# Editing a minibinder against a MarR family regulator

The binder covers a mostly helical surface of its target, a DNA-binding MarR family transcriptional regulator from Actinomycetes. Glycine, alanine and proline sit here among charged and polar side chains, next to a loop bearing histidine, asparagine and leucine.

Target sequence: MLHGMGMPADQRLGMDIKRVEQSLMSAKHLAVRPAGLTVPQYAALFALADNPGISGAALARTCLVTPQAMTVVLKNLEERGLVERSPHPWHRNLLETRLTEAGRMALDLADERAVAIERAIADEFTEGERATLRELLARCEQAIGRAAARQ

Starting binder, 93 residues: SEENLDDWPDEELLQWTYDVLKDAYEMAAKNPEENREAMRAAEEGMEIIDESGDFARVAAKAEEAFDNLRSQPEFQRTAGDLADFIGALERRL

Folding the sequences together gives this model.
């Protein structure tokens, strides 16, 4: 702790990660908007389709939004008829969320465009490079998590 | 507003606390020998919600789960959610 130096900008990775994330989100926004969806709405529909029975908290975590934000997303999707929310048959304090036919159709339309972004990313790398990139990103996330836990 | 847990109806707060406890339980169950105490606390919190919804008792069990998970990096998000909902429950006491 007796170090009087800061870390120079060119040694920090946070902005590199942020730039990639923001570029991805901007591209996704353009891709899903013609389907009438925001990026968080698309993410929620995708996760519901991919994980039947997912809880609201797990959905929020999977979509990388807060529970508060997910509440807004789900209420909007329900108002638009894209999801249905009903009490769980045997856990009365748990709401069950399911895609409607309209929700499935909206998801499919948006995903046609969104998957093109994922294919463009994949085409830049070999299979081995993709595996390495995933490993390095996971290690970065773990290191951030350890730093946060020490707070 | 919907972004402030203190403005939520009591029923919605308990519903989402149940969801957060369930998520914590399911994540902890991937390593049950290491997370047995957290799993038990989460399960008991869910049972209290189903039984009575007593804010103090739910918050106490959620806090037990939080304390057992907070030091593990993979639970950073889950611990944060627990802390937020514990706080909201306690502020209603």
């Amino acid at each position: 702790m007796l170090h009087g130096m800061g870390m120079p900008a060119d040694q920090r990775l946070g902005m590199d990660i942020k730039r990639v994330e923001q570029s991805l989100m901007s591209a996704k926004h353009l891709a899903v908007r013609p389907a009438g969806l925001t990026v968080p709405q698309y993410a929620a529909l995708f996760a519901l389709a991919d994980n039947p029975g997912i809880s609201g908290a797990a959905l929020a975590r999977t979509c990388l939004v807060t529970p508060q934000a997910m509440t807004v997303v789900l209420k909007n999707l329900e108002e638009r008829g894209l999801v249905e929310r009903s009490p769980h048959p045997w856990h009365r304090n748990l709401l069950e969320t399911r895609l409607t036919e309209a929700g499935r159709m909206a998801l499919d339309l948006a995903d046609e465009r969104a998957v093109a972004i994922e294919r463009a990313i994949a085409d830049e790398f070999t299979e081995g490079e993709r595996a390495t990139l995933r490993e390095l990103l996971a290690r970065c996330e773990q290191a951030i998590g350890r730093a946060a836990a020490r707070q | 507003s919907e972004e402030n847990l203190d403005d939520w109806p009591d029923e919605e707060l308990l519903q989402w606390t149940y969801d957060v406890l369930k998520d914590a339980y399911e994540m902890a169950a991937k390593n049950p020998e290491e997370n047995r105490e957290a799993m038990r606390a989460a399960e008991e919190g869910m049972e209290i919600i189903d039984e009575s919804g007593d804010f103090a008792r739910v918050a106490a069990k959620a806090e037990e789960a939080f304390d057992n998970l907070r030091s593990q990096p993979e639970f950073q998000r889950t611990a944060g959610d627990l802390a937020d909902f514990i706080g909201a429950l306690e502020r209603r006491l």

Structures and binding outcomes alike are computed rather than measured, so experiments could disagree. Every edit is to the binder, and each variant is built on and compared with the running best, initially the starting design.

## 1. Trp8 to Thr and Arg70 to Leu

Swapped into the running best, Trp8 to Thr and Arg70 to Leu severely impair predicted binding. Binder Trp8, in the opening loop, rests against target Gln68 and Thr71, while binder Arg70 in helix 3 has no lasting target contact. The variant cannot be placed reliably on the target. Losing the broad indole ring is the likelier cause, but neither edit is tested alone.

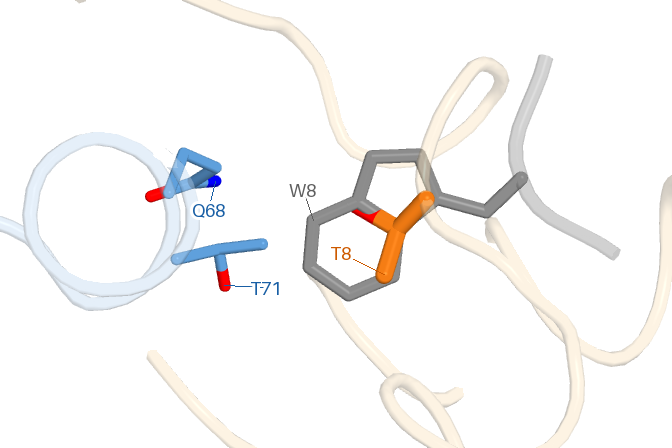
Trp8 to Thr, with the old side chain in gray, the new one in orange, and target Gln68 and Thr71 in blue. In every panel, a dashed line is a polar contact in that particular model; the description keeps to bonds found in a majority of the models.

## 2. Glu12 to Trp

With Glu12 to Trp in place, the target is predicted to be engaged far worse than by the running best. In binder helix 1, Glu12 forms a salt bridge with target Lys75. Tryptophan removes the charge and adds bulk. Either could be responsible, since no dependable bound structure emerges to distinguish them.

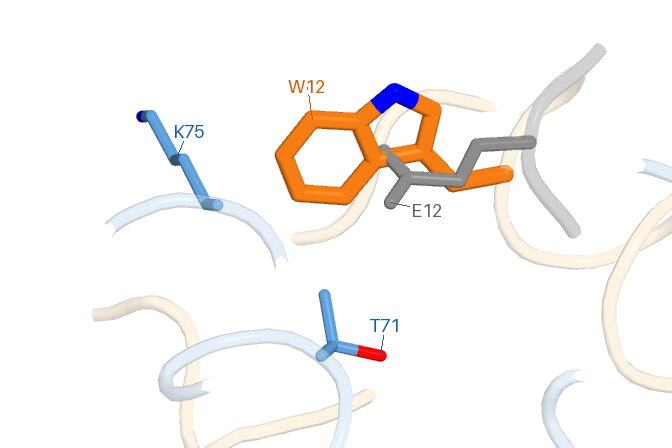
Glu12 to Trp beside target Thr71 and Lys75.

## 3. Asp23 to Trp

With Asp23 to Trp, modelled binding weakens sharply. Binder Asp23, also in helix 1, lies against target Ala57 and Ala58 and pairs its charge with target Arg61. The variant has no trustworthy docking arrangement. A large neutral ring cannot keep the salt bridge and probably fits poorly so close to the target helix.

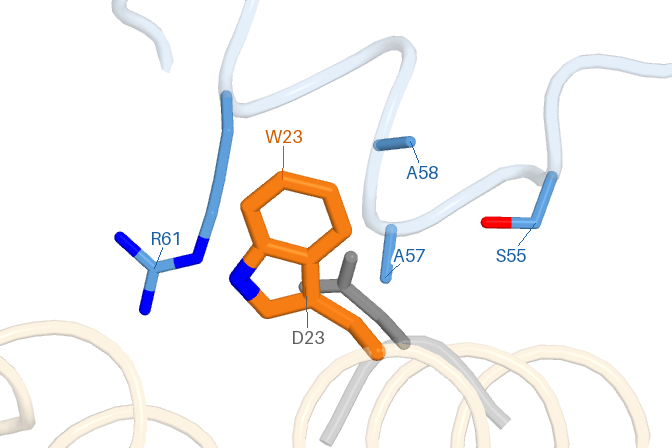
Asp23 to Trp with target Ser55, Ala57, Ala58 and Arg61.

## 4. Arg77 to Gln and Asp81 to Ser

What Arg77 to Gln and Asp81 to Ser do to predicted binding is improve it greatly, and both are carried forward. These helix 4 positions keep their contacts: binder Gln77 still meets target Arg61 and hydrogen bonds to the backbone of target Val65, and binder Ser81 still touches target Pro67.

Elsewhere, binder Asp19 gains a hydrogen bond to target Ser55 and binder Trp16 loses one to target Thr71, among other shifts. Removing a positive charge beside an arginine may help, as may removing a carboxylate beside a nonpolar proline, but the credit cannot be divided.

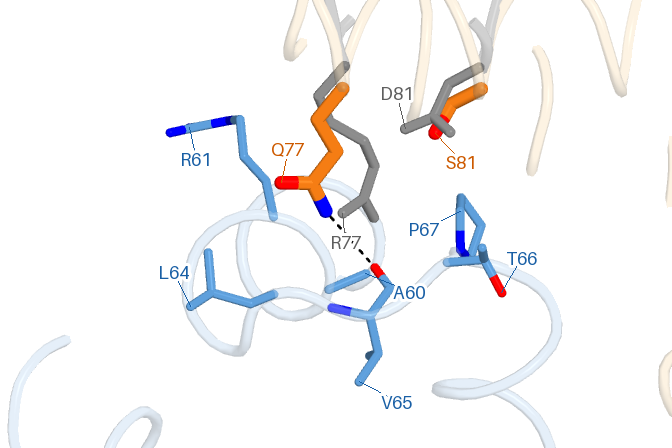
Arg77 to Gln and Asp81 to Ser near target Arg61, Val65 and Pro67.

## 5. Glu2 to Pro

The Glu2 to Pro variant is expected to bind better, and it becomes the running best. In the binder's opening loop, Glu2 only grazes target Val72, whereas proline settles against it. Binder Glu3 gives up its own packing on that valine, and binder Tyr18 loses contact with target Leu94. A nonpolar ring plausibly suits valine better than a carboxylate does, at least in this background.

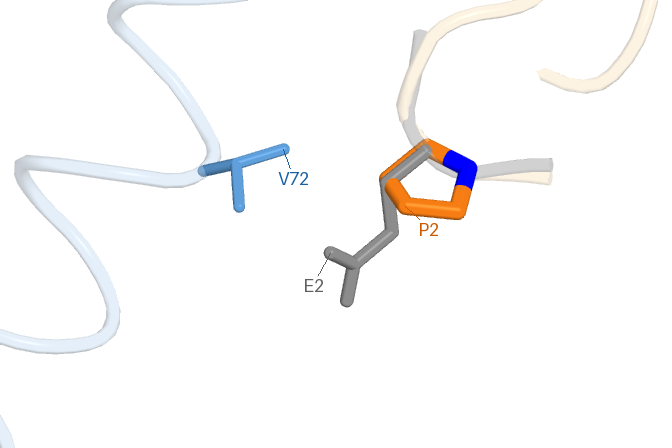
Glu2 to Pro next to target Val72.

## 6. Asp23 to Trp and Pro73 to Asn

Introduced together, Asp23 to Trp and Pro73 to Asn greatly impair computed binding. The edits remove the salt bridge to target Arg61 and a binder loop proline that leans on target Gly145 and Arg146, leaving no reliable model of the complex. Asp23 to Trp was very damaging alone in variant 3, so it could explain the whole loss. The effect of Pro73 to Asn remains unknown.

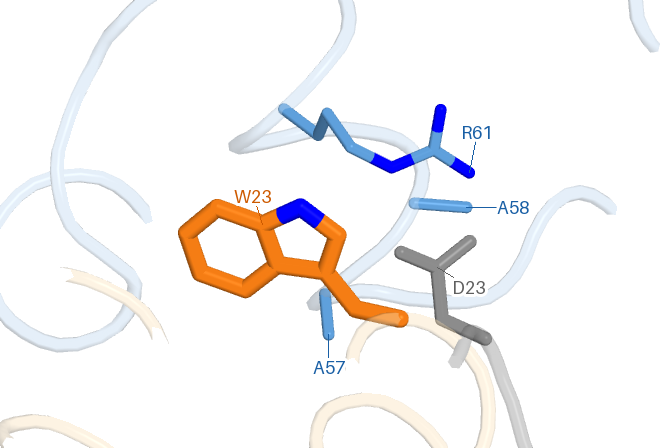
Asp23 to Trp alongside target Ala57, Ala58 and Arg61.

## 7. Met27 to Arg

With Met27 to Arg in place, predicted engagement falls far below that of the running best. Binder Met27 in helix 1 lies along target Arg61. The new arginine keeps that contact but brings two positive charges close together, and binder Asp23 stops packing against the same target residue. Repulsion is a likely contributor.

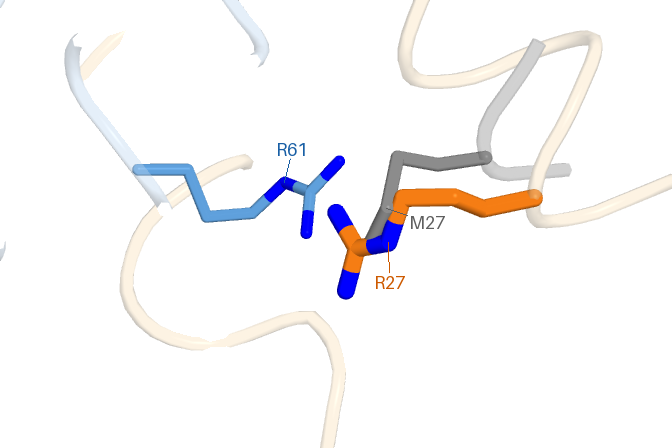
Met27 to Arg beside target Arg61.

## 8. Met27 to Asp

With Met27 to Asp, predicted binding drops steeply. An acid might seem a natural partner for target Arg61, yet the variant finds no convincing bound position. Since both charges fare badly, the useful feature of methionine may be its long, neutral side chain, which can lie against the arginine. Aspartate is also less favorable in a helix.

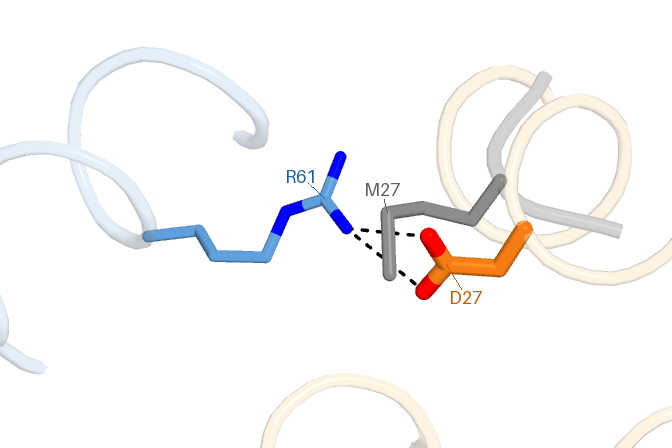
Met27 to Asp beside target Arg61.

## 9. Lys22 to Tyr

Relative to the running best, Lys22 to Tyr improves modelled binding, and the edit is kept. Both side chains reach from binder helix 1 to target His91 and Leu94, but an aromatic ring probably offers this loop a broader packing surface. Neighbors adjust too: binder Tyr18 regains target Leu94, binder Asp19 packs against target Ser55, and binder Asp23 loses packing with target Arg61 while retaining the salt bridge.

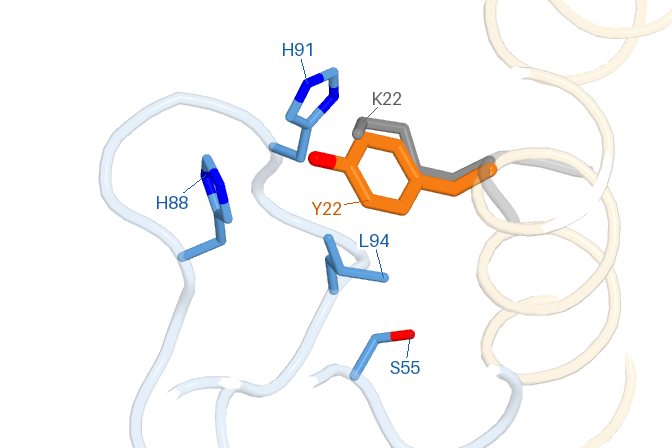
Lys22 to Tyr with target Ser55, His88, His91 and Leu94.

## 10. Ser71 to Ile

The Ser71 to Ile variant is predicted to bind about the same and is not kept. Ser71, in a binder loop, just brushes target Ala149, and isoleucine makes no consistent target contact. Extra hydrophobic surface presumably offers little when it has nothing to rest against.

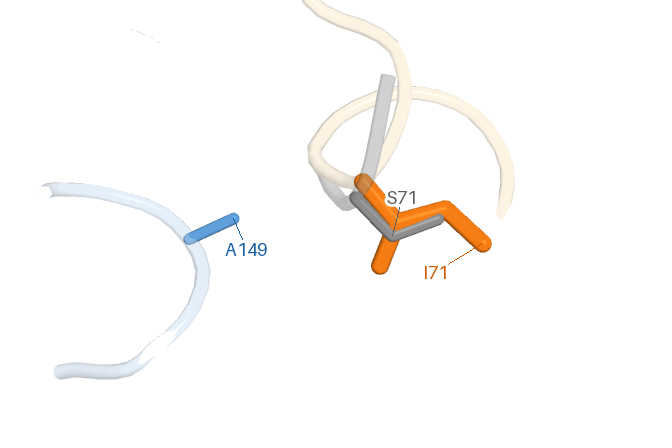
Ser71 to Ile near target Ala149.

## 11. Pro2 to Glu and Asp19 to Ser

Swapped into the running best, Pro2 to Glu and Asp19 to Ser leave predicted binding essentially unaltered, and neither is adopted. Binder Glu2 only skims target Gln68, Val72 and Lys75. In helix 1, binder Ser19 keeps the hydrogen bonds to the backbone of target Gly56 and Ala57, but loses aspartate's packing and its bond to target Ser55.

Those backbone bonds may be what matters most at position 19. Because this variant also undoes the helpful edit of variant 5, opposing effects could be cancelling.

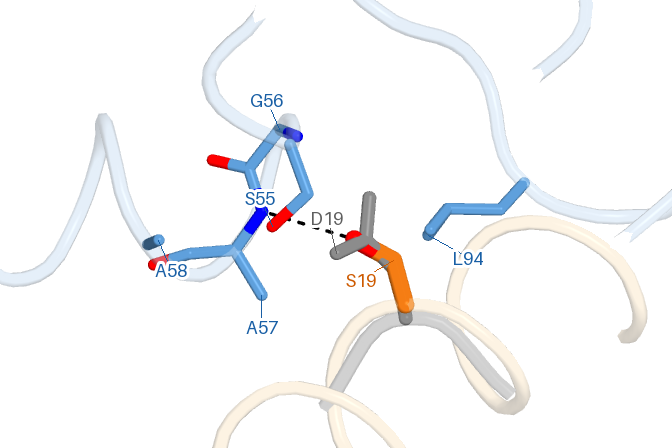
Asp19 to Ser among target Ser55, Gly56, Ala57 and Leu94.

## 12. Gln77 to Gly

With Gln77 to Gly in place, the target is engaged about as well in the prediction, and the running best stands. Glycine gives up both the packing on target Arg61 and the hydrogen bond to the backbone of target Val65. These helix 4 contacts apparently contribute little net benefit.

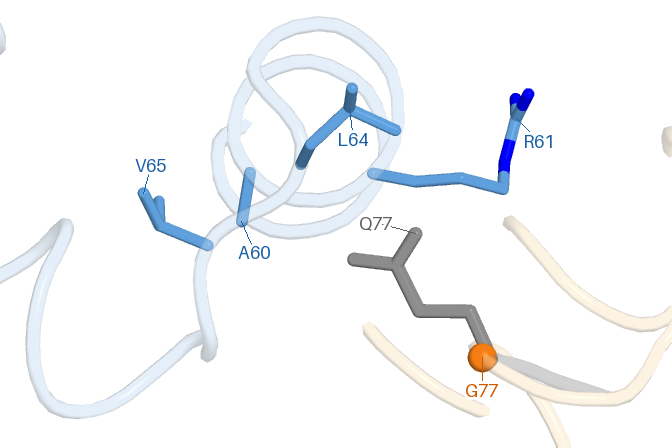
Gln77 to Gly opposite target Ala60, Arg61, Leu64 and Val65.

## 13. Gln77 to Met

With Gln77 to Met, computed binding holds steady, so glutamine stays. Methionine trades the contacts with target Arg61 and Val65 for nonpolar packing on target Leu64. Three quite different neutral residues now perform alike here. If position 77 contributed to the gain in variant 4, it probably did so through the removal of arginine.

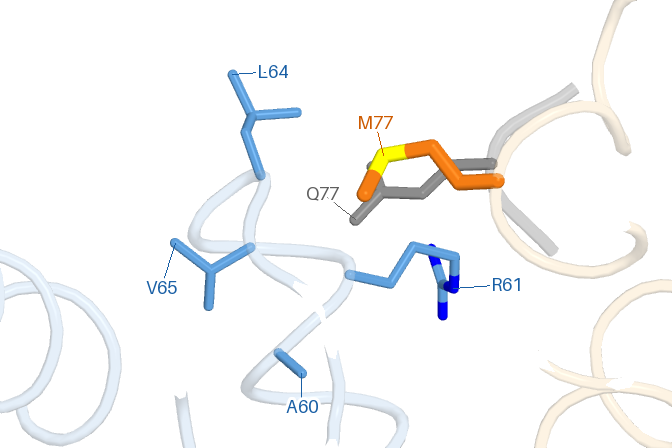
Gln77 to Met opposite target Ala60, Arg61, Leu64 and Val65.

## 14. Trp16 to Tyr

The effect of Trp16 to Tyr is to reduce predicted binding. From binder helix 1, Trp16 spans target Gly56, Pro67, Thr71 and Leu74, while tyrosine makes only glancing contact with that threonine. The smaller ring seems unable to cover the patch. New contacts elsewhere, including a hydrogen bond from binder Gln77 to the backbone of target Ala60, do not make up the difference.

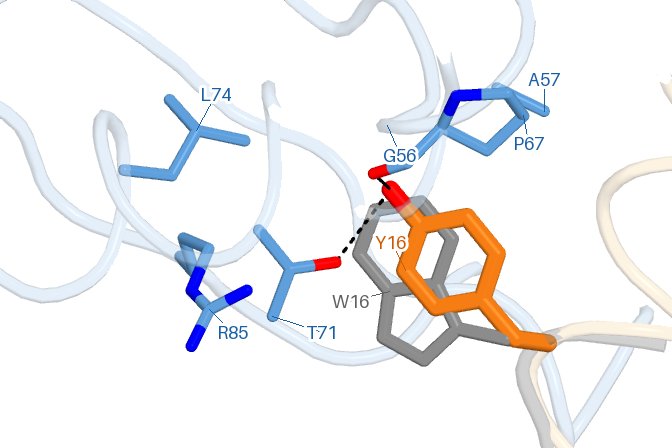
Trp16 to Tyr with target Gly56, Pro67, Thr71 and Leu74.

## 15. Pro2 to Leu

The Pro2 to Leu variant is expected to bind about as well as the running best, which keeps its proline. Leucine rests on target Val72 too, suggesting that this contact does not need proline's rigid ring. Binder Tyr18 loses its contact with target Leu94 at no evident cost.

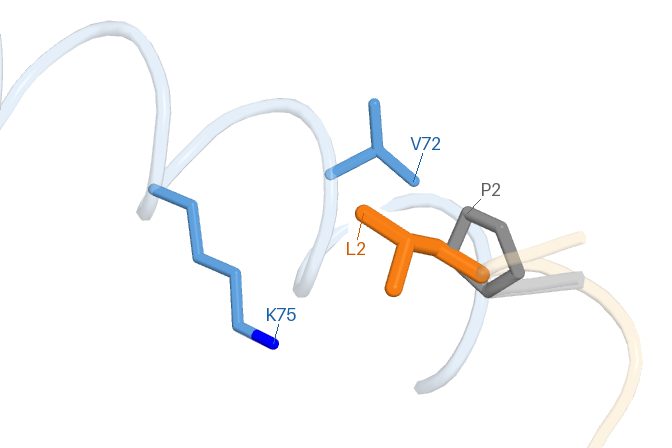
Pro2 to Leu near target Val72 and Lys75.

## 16. Glu3 to Gln

Placed in the running best, Glu3 to Gln makes no real difference to modelled binding and is not retained. Binder Glu3, in the opening loop, lightly touches target Gln68. Glutamine adds equally faint contacts with target Ala69 and Val72, so the charge at this position appears unimportant.

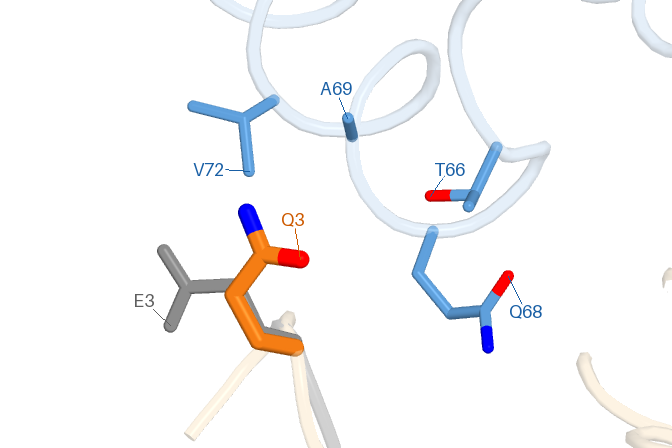
Glu3 to Gln near target Gln68, Ala69 and Val72.

## 17. Glu3 to Asp and Met27 to Gln

With Glu3 to Asp and Met27 to Gln in place, predicted engagement roughly matches the running best, and neither edit is carried forward. Binder Asp3 remains at the fringe of target Gln68. Binder Gln27 preserves the packing on target Arg61 and adds a hydrogen bond to it. This fits a preference for a long, neutral side chain at position 27, although the edit is not tested alone.

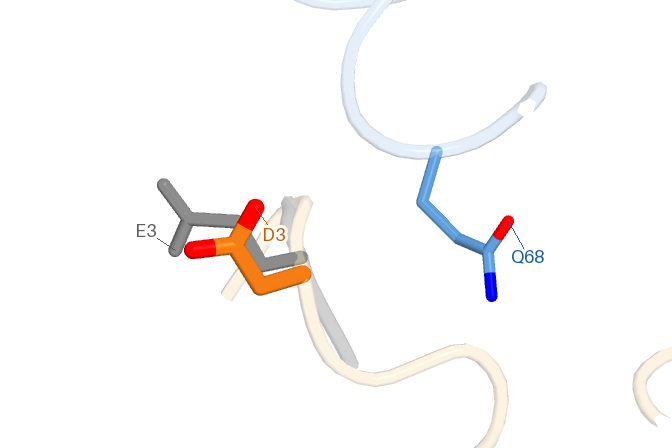
Glu3 to Asp beside target Gln68.

## The overall best design

Variant 9 is the overall best, with far better predicted binding than the start. It carries Glu2 to Pro, Lys22 to Tyr, Arg77 to Gln and Asp81 to Ser.

Final sequence: SPENLDDWPDEELLQWTYDVLYDAYEMAAKNPEENREAMRAAEEGMEIIDESGDFARVAAKAEEAFDNLRSQPEFQQTAGSLADFIGALERRL

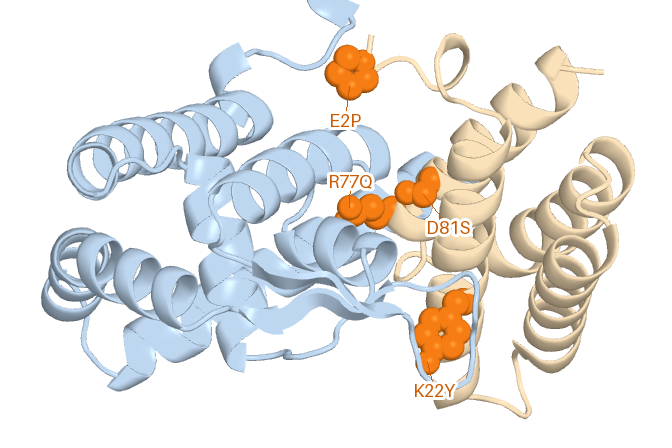
The final complex, with the target in pale blue, the binder in pale orange and the side chains that differ from the start as orange spheres.

## What this target wants from a binder

The predictions favor an interface built around binder helix 1. Position 16 does better with tryptophan than tyrosine over target Gly56, Pro67, Thr71 and Leu74, and position 22 does better with tyrosine than lysine against target His91 and Leu94. A small polar residue at 19 bonds to the target backbone. Target Arg61 is well served by aspartate at binder position 23 and a long, neutral side chain at 27.

Around this core, the predictions favor a nonpolar residue at binder position 2 against target Val72, and neutral residues at binder positions 77 and 81, whose benefit is seen only as a pair. Binder Trp8 is probably worth preserving, while positions 3 and 71 are indifferent to the edits tried.

The predictions argue against tryptophan in place of the acids at binder positions 12 and 23, a smaller ring at 16, and either arginine or aspartate at 27.